Interviewer: The target is a co-chaperone DjlA N-terminal domain-containing protein from a Marinimicrobia bacterium: MNKRKDSKEIILSSACLLLSIANADENIDKTELKIIDDIIKDFFNLNEYESDDIIKEAKHDLKKSTDYFSYGSVLNQHFSLADKIDFISCIFEVAYSDGEYHYMEEHMIKKIAHMLHIENKDLVNVKMDIKRLFNLD

The starting design is a 65-residue minibinder: RLRAEFREQLLELLDQFEEARRAGDDARARRVVEQIERLAEYFERKRVPLEAYRESIEKLRRLVQ

Backbone model:
């Protein structure tokens, strides 16, 4: 049986992208950080200490660089299609955390989906699944 | 992983909600919203915070009242 083990590089790249979405308007509140923390723990099966360390390191890395391509490339290399779809759904959760869908976040989400090579057919299934936070079309 | 399970089940219920609304079946639409609310409670008890969905679920409740 192959239990997938995520390298720190993969987990860190994921956290950086999630934080980048939250930081799209240059304000990351504690609610967004809590959501990202919960996502990382659920996605990578991390305990609270591991997730806290990853988020601290990701914040530090983002201060030094905002090369989203680099983060996306790491994920694209290692994520299965199912992982990519699950991850982009998590990106939507962060983007919708304040109940609003902002142009800046939509633009970044499209870039991330493109970097992960998510085809339109797979994106339609995921997009319809969230149904724009129940506007139902 | 648990968030993915929630999303999958939520979307089935949203499909049922849309169907009930198209059919004009208000009682069924109301029951589906109740199922969505209980689904959210279930996952929140499993420590899956669903803050991104909370306001949207409340809006559905208002639509069927």
């Amino acid at each position: 049986m192959n239990k997938r083990k995520d390298s720190k590089e993969i987990i860190l790249s994921s956290a950086c992208l999630l934080l980048s979405i939250a930081n799209a308007d240059e304000n990351i509140d504690k609610t967004e950080l809590k959501i990202i923390d919960d996502i990382i723990k659920d996605f990578f099966n991390l305990n609270e200490y591991e997730s806290d360390d990853i988020i601290k390191e990701a914040k530090h890395d983002l201060k030094k660089s905002t090369d989203y391509f680099s983060y996306g490339s790491v994920l694209n290399q290692h994520f299965s299609l199912a992982d990519k779809i699950d991850f982009i759904s998590c990106i939507f959760e962060v983007a919708y955390s304040d109940g609003e869908y902002h142009y800046m976040e939509e633009h970044m989400i499209k870039k991330i989906a493109h970097m992960l090579h998510i085809e339109n057919k797979d994106l339609v299934n995921v997009k319809m699944d969230i149904k724009r936070l129940f506007n139902l079309d | 992983r648990l968030r993915a399970e929630f999303r999958e089940q939520l979307l089935e219920l949203l499909d049922q909600f849309e169907e009930a609304r198209r059919a004009g079946d208000d009682a069924r639409a109301r029951r589906v919203v109740e199922q969505i609310e209980r689904l959210a409670e279930y996952f929140e008890r499993k420590r899956v915070p669903l803050e991104a969905y909370r306001e949207s679920i409340e809006k559905l409740r208002r639509l069927v009242q």

Which site are we discussing?

Designer: A mostly helical surface of the target, spanning T31 to F43, D83 to E93 and D129 to N135. The starting binder has no reliable pose against it. Every structure and binding effect here is computed, not measured.

Interviewer: What are E51D, A52Y and E55K together likely to do to binding?

Designer: Likely nothing. These mutations in the binder's third helix shorten an acid, add a ring and reverse a charge, but the pose stays uncertain. The starting design remains the current lead.

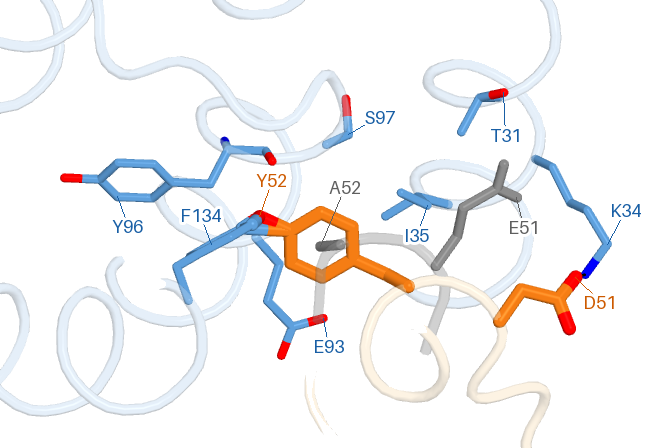
A52Y and E51D near target I35, E93 and F134, with old side chains gray, new ones orange and target residues blue. Throughout, dashed lines are the polar contacts of just the one model drawn; the text counts only contacts that most of the models share.

Interviewer: Does the L11F, E18F, A52D mutant hold the target more tightly?

Designer: Seemingly not; its predicted grip loosens. The first helix gains aromatic rings and the third an acid, with no dependable contacts to explain the decline.

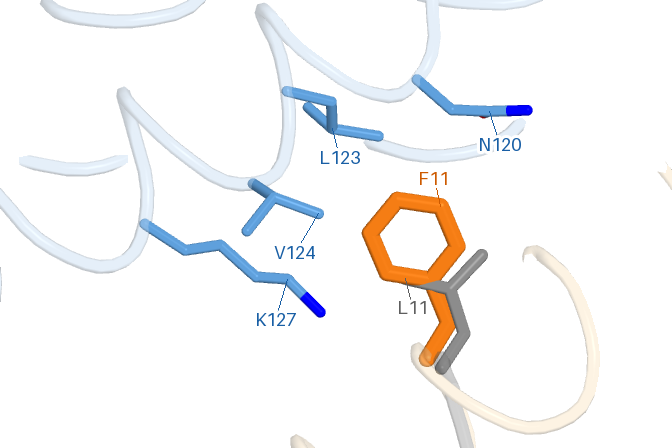
L11F near target L123, V124 and K127, with the old binder overlaid on the new pose.

Interviewer: Is binding lost with R3Q and L14V?

Designer: Yes, predicted binding declines. The first helix gives up a positive charge and some hydrophobic bulk. Either could matter, but neither design settles into place.

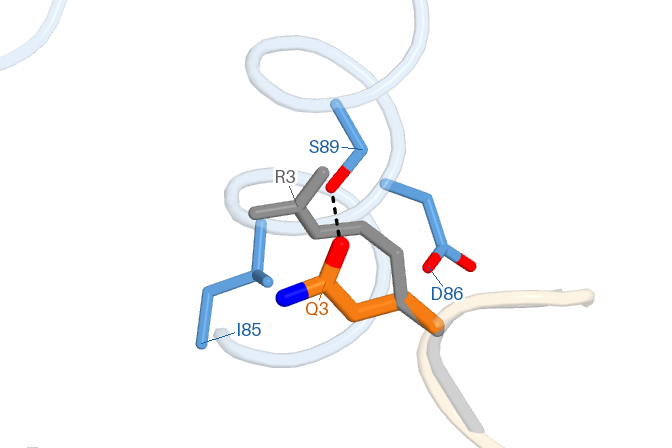
R3Q near target I85, D86 and S89, with the old binder overlaid.

Interviewer: How does the R3Q, D15N mutant compare with the current lead in affinity?

Designer: It is predicted to fall short. Neutral amides replace both charges, keeping the capacity for hydrogen bonds but ruling out salt bridges. With no settled pose, I can't name a lost partner.

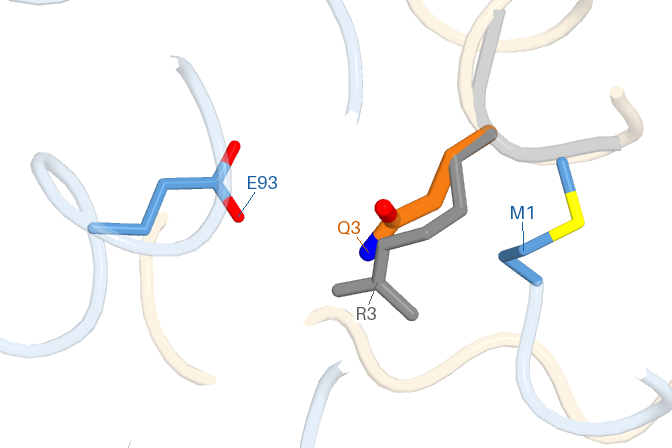
R3Q with target M1 and E93, with the old binder overlaid.

Interviewer: Pick a word for binding with R3M, L10F and D15M: stronger or weaker?

Designer: Weaker, by prediction, and again without a trustworthy pose. Every mutant lacking the binder's R3 has fared worse, which hints that its charge suits this acidic site, though each carries other mutations too.

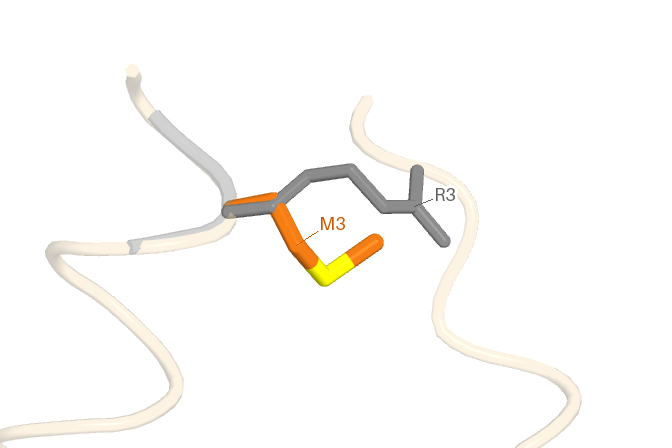
R3M with the old binder overlaid and no target residue near enough to draw.

Interviewer: What is the expected outcome of A52M and S56G?

Designer: Probably unchanged binding. One side chain on the third helix grows and another disappears, yet the placement remains unresolved.

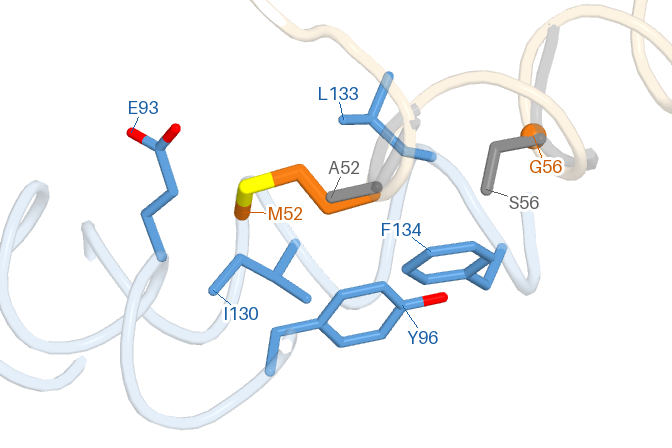
A52M and S56G near target E93, L133 and F134, with the old binder overlaid.

Interviewer: What's R7Q likely to do to binding?

Designer: Likely diminish it. As a lone mutation, it suggests that arginine's charge or reach is useful at this first-helix position, although no reliable contacts show how. We still have the starting design as the current lead.

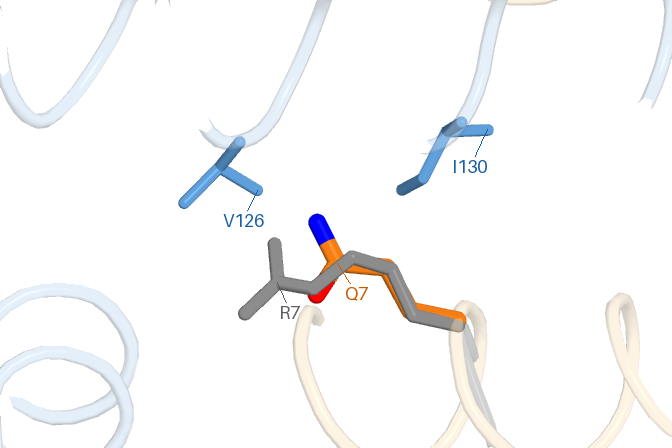
R7Q near target V126 and I130, with the old binder overlaid.

Interviewer: Does the L60F mutant hold on more tightly?

Designer: Seemingly yes, and by a large predicted margin. A well-defined pose appears, with the binder's F60, late in the third helix, resting against target N135. The broader ring may help seat that helix, though this contact hardly explains so large a change. This becomes the current lead.

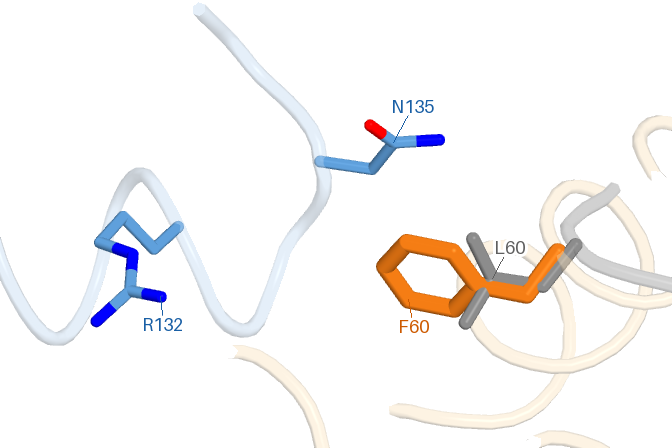
L60F beside target R132 and N135, with the old binder overlaid.

Interviewer: Is binding lost with S56G and F60N?

Designer: No, the prediction is a gain. The binder's S56 gives up a hydrogen bond to the backbone of target L133 and its packing against F134. Instead, the G56 backbone and N60 hydrogen-bond to target N135, and the binder's K59 bonds to that residue's backbone.

Glycine may let the helix approach more closely, while asparagine offers a polar match for another asparagine. I can't divide the credit, and both mutations carry forward.

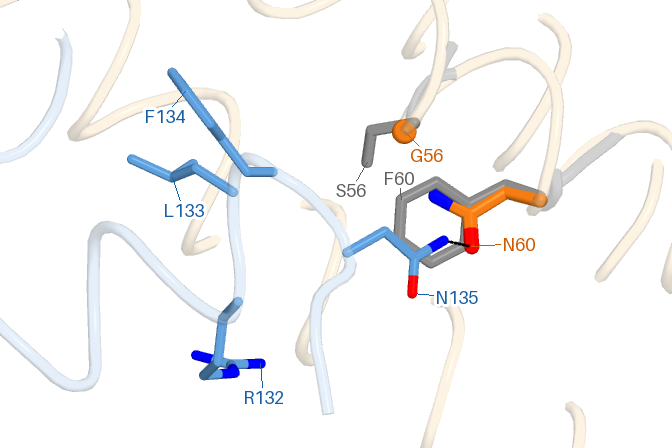
S56G and F60N beside target R132, L133, F134 and N135.

Interviewer: How does the E5Q, P49Y, A52Q mutant compare with the current lead?

Designer: Its predicted affinity falls far short, and the pose dissolves. In the current lead, E5 has no lasting contact, the loop residue P49 lies against target D38, and A52 nestles against target I35 and F134. Larger side chains at those last two positions may disturb the fit.

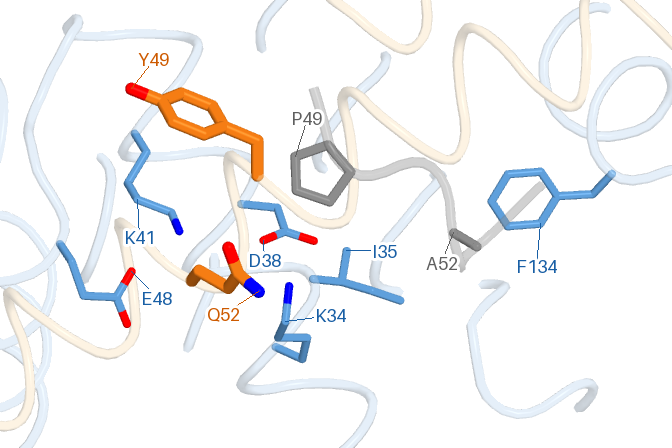
P49Y and A52Q near target I35, D38 and F134, overlaid on the earlier pose.

Interviewer: With P49Y alone, is binding stronger or weaker?

Designer: Much weaker, as modelled. Proline's contact with target D38 gives way to no stable arrangement at all, so this mutation is enough to upset the current lead. Perhaps the loop, as it stands, can't accommodate tyrosine or spare proline's rigidity.

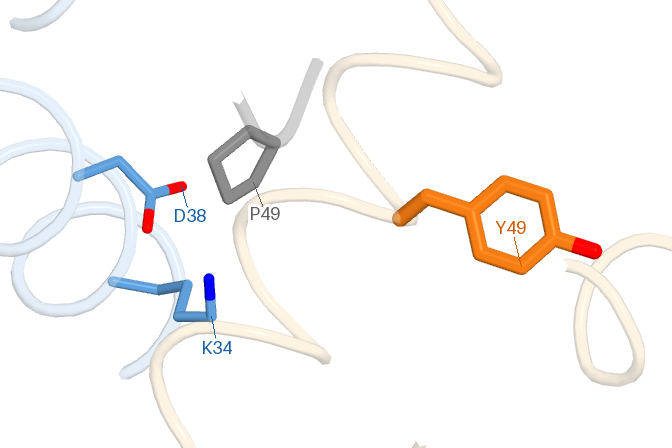
P49Y near target K34 and D38, overlaid on the earlier pose.

Interviewer: What is the expected outcome of R1G, P49Y and A52Q?

Designer: Probably greatly diminished binding, with no defined pose. The binder's R1 normally forms a salt bridge with target D83, packs against F43 and hydrogen-bonds to its backbone. Glycine removes that side chain, along with a possible repulsion from the target's R4. But P49Y alone could account for the drop.

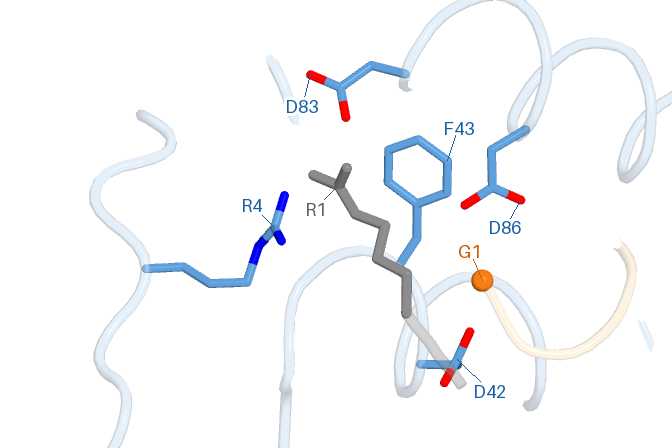
R1G near target R4, F43, D83 and D86, overlaid on the earlier pose.

Interviewer: What are A4L, L10M and V48I likely to do to binding?

Designer: Likely diminish it. On the first helix, L4 presses against target D86, which alanine only grazed, and M10 keeps leucine's contact with target L133. Loop position 48 stays out of contact.

The losses appear on the third helix: Y53 no longer packs against target E93, and G56 and N60 lose their hydrogen bonds to target N135. Added bulk may shift the whole binder, so a new contact needn't mean a better fit.

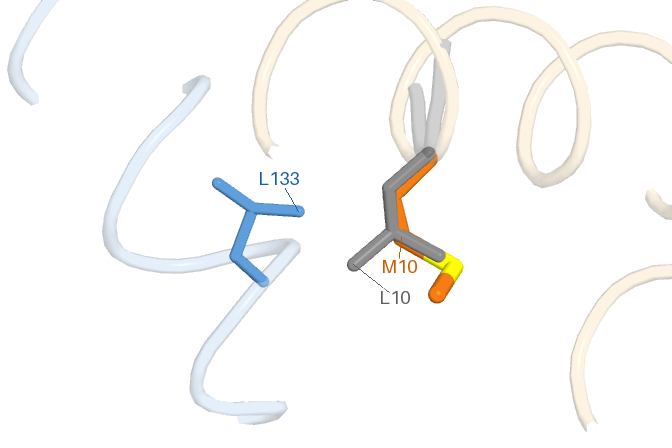
L10M beside target L133.

Interviewer: Does the R1G, F17Y, A52M mutant hold on more tightly?

Designer: Seemingly not; its predicted grip loosens greatly and its placement becomes uncertain. The binder's F17 has no persistent target contact, so suspicion falls more on losing R1's salt bridge or crowding target I35 and F134 with methionine. None of these mutations is isolated, though.

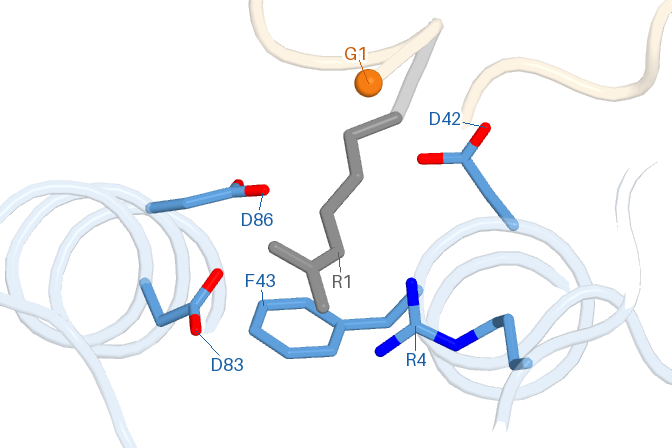
R1G near target D42, F43 and D83, overlaid on the earlier pose.

Interviewer: Is binding lost with L10H?

Designer: No, it's predicted to be preserved. Histidine lies against target L133 as leucine does, which suggests this position tolerates some polarity while supplying a packing surface. The current lead keeps L10.

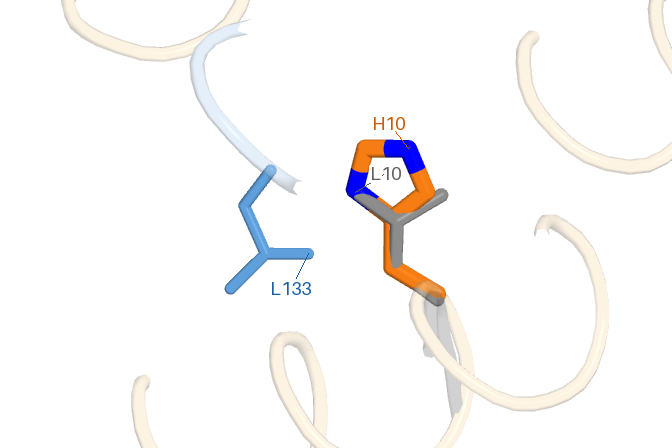
L10H beside target L133.

Interviewer: How does the R1G, P49Y, A52M mutant compare with the current lead?

Designer: It falls far short in predicted affinity. No convincing pose remains to replace the contacts with target F43, D83, D38, I35 and F134. Methionine at binder position 52 rescues this combination no more than glutamine does.

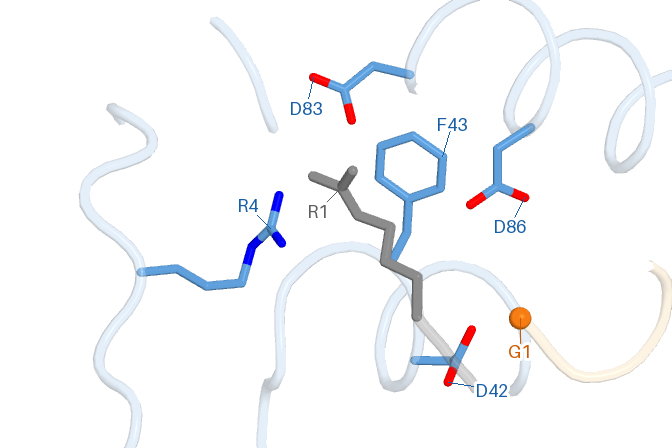
R1G near target R4, F43 and D83, overlaid on the earlier pose.

Interviewer: Stronger or weaker with Y42E and A52Q?

Designer: Far weaker in the prediction, and the pose is lost. Glutamine may be too long and polar for alanine's place against target I35 and F134. The binder's Y42, on the second helix, doesn't regularly touch the target, but replacing it with an acid could disturb the binder's own fold.

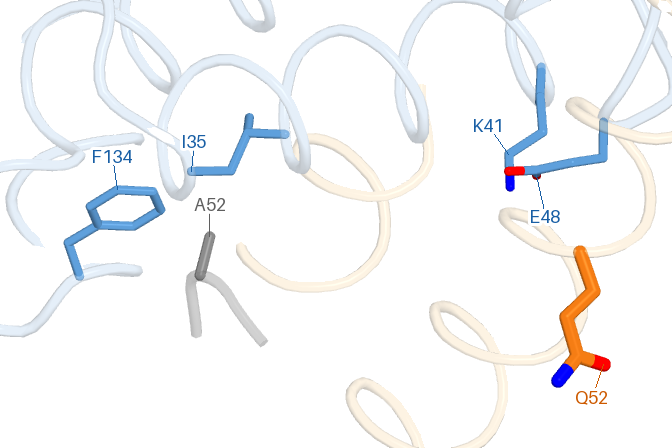
A52Q near target I35, K41 and F134, overlaid on the earlier pose.

Interviewer: What is the expected outcome of E41D, R47G and P49Y?

Designer: Probably improved binding, making this the current lead. Where proline met only target D38, Y49 spreads across K34, I35 and D38, and its backbone hydrogen-bonds to D38. The binder's G47 just brushes D38, which arginine didn't reach, while position 41 on the second helix stays clear of the target.

The binder's R1 and R3 also gain salt bridges to target D86 and D38, respectively, although R7 stops packing against target S89 and Y53 against E93. Since P49Y alone is so damaging, its companions evidently matter. Glycine may free the loop to seat the ring, but I can't exclude a role for E41D.

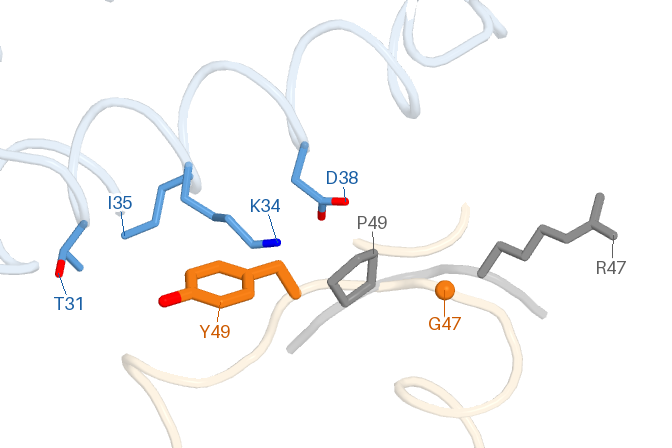
P49Y and R47G beside target T31, K34, I35 and D38.

Interviewer: What's K59V likely to do to binding?

Designer: Likely nothing. Valine keeps lysine's packing against target N135 but loses the hydrogen bond to its backbone, while the binder's Y53 regains contact with target E93. Those changes may offset each other. K59 stays.

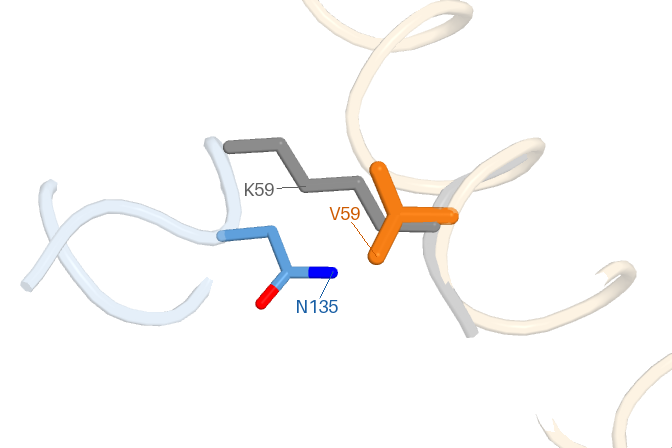
K59V beside target N135.

Interviewer: Which design comes out best overall?

Designer: The one carrying E41D, R47G, P49Y, S56G and L60N, that last change reached by way of phenylalanine. It has a well-defined interface and is predicted to bind far better than the starting design: RLRAEFREQLLELLDQFEEARRAGDDARARRVVEQIERLADYFERKGVYLEAYREGIEKNRRLVQ

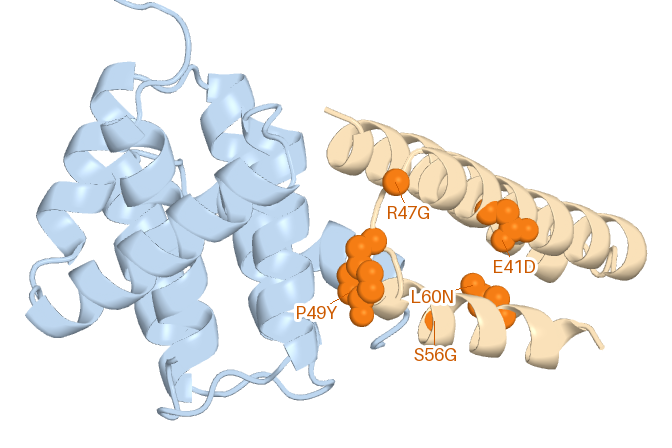
The final complex, with the target pale blue, the binder pale orange and side chains that differ from the start as orange spheres.

Interviewer: So what does this target want from a binder?

Designer: The predictions favor arginines facing its acidic patch. The binder's R1 pairs with target D83 and D86, R3 with D38 and E93, and R7 with D86 and E93, while the backbone of L2 and R3 bonds to target D42. Farther along that helix, L10, L11 and L14 cover target L133, and the acids D15 and E18 pair with target R132.

In the loop, they favor Y49 over target K34, I35 and D38, but only alongside G47 and D41. On the third helix, small A52 fits against target F134, and Y53 packs against L133 and F134 while hydrogen-bonding to E93. G56, K59 and N60 gather around target N135, though valine serves about as well at 59, as histidine does at 10 in the preceding lead.

They argue against removing the first helix's arginines, adding bulk at 52 once the binder is seated, or introducing Y49 alone. Of the arginine and position 52 changes, only R7Q appears by itself, so the other warnings about those positions rest on combined mutations.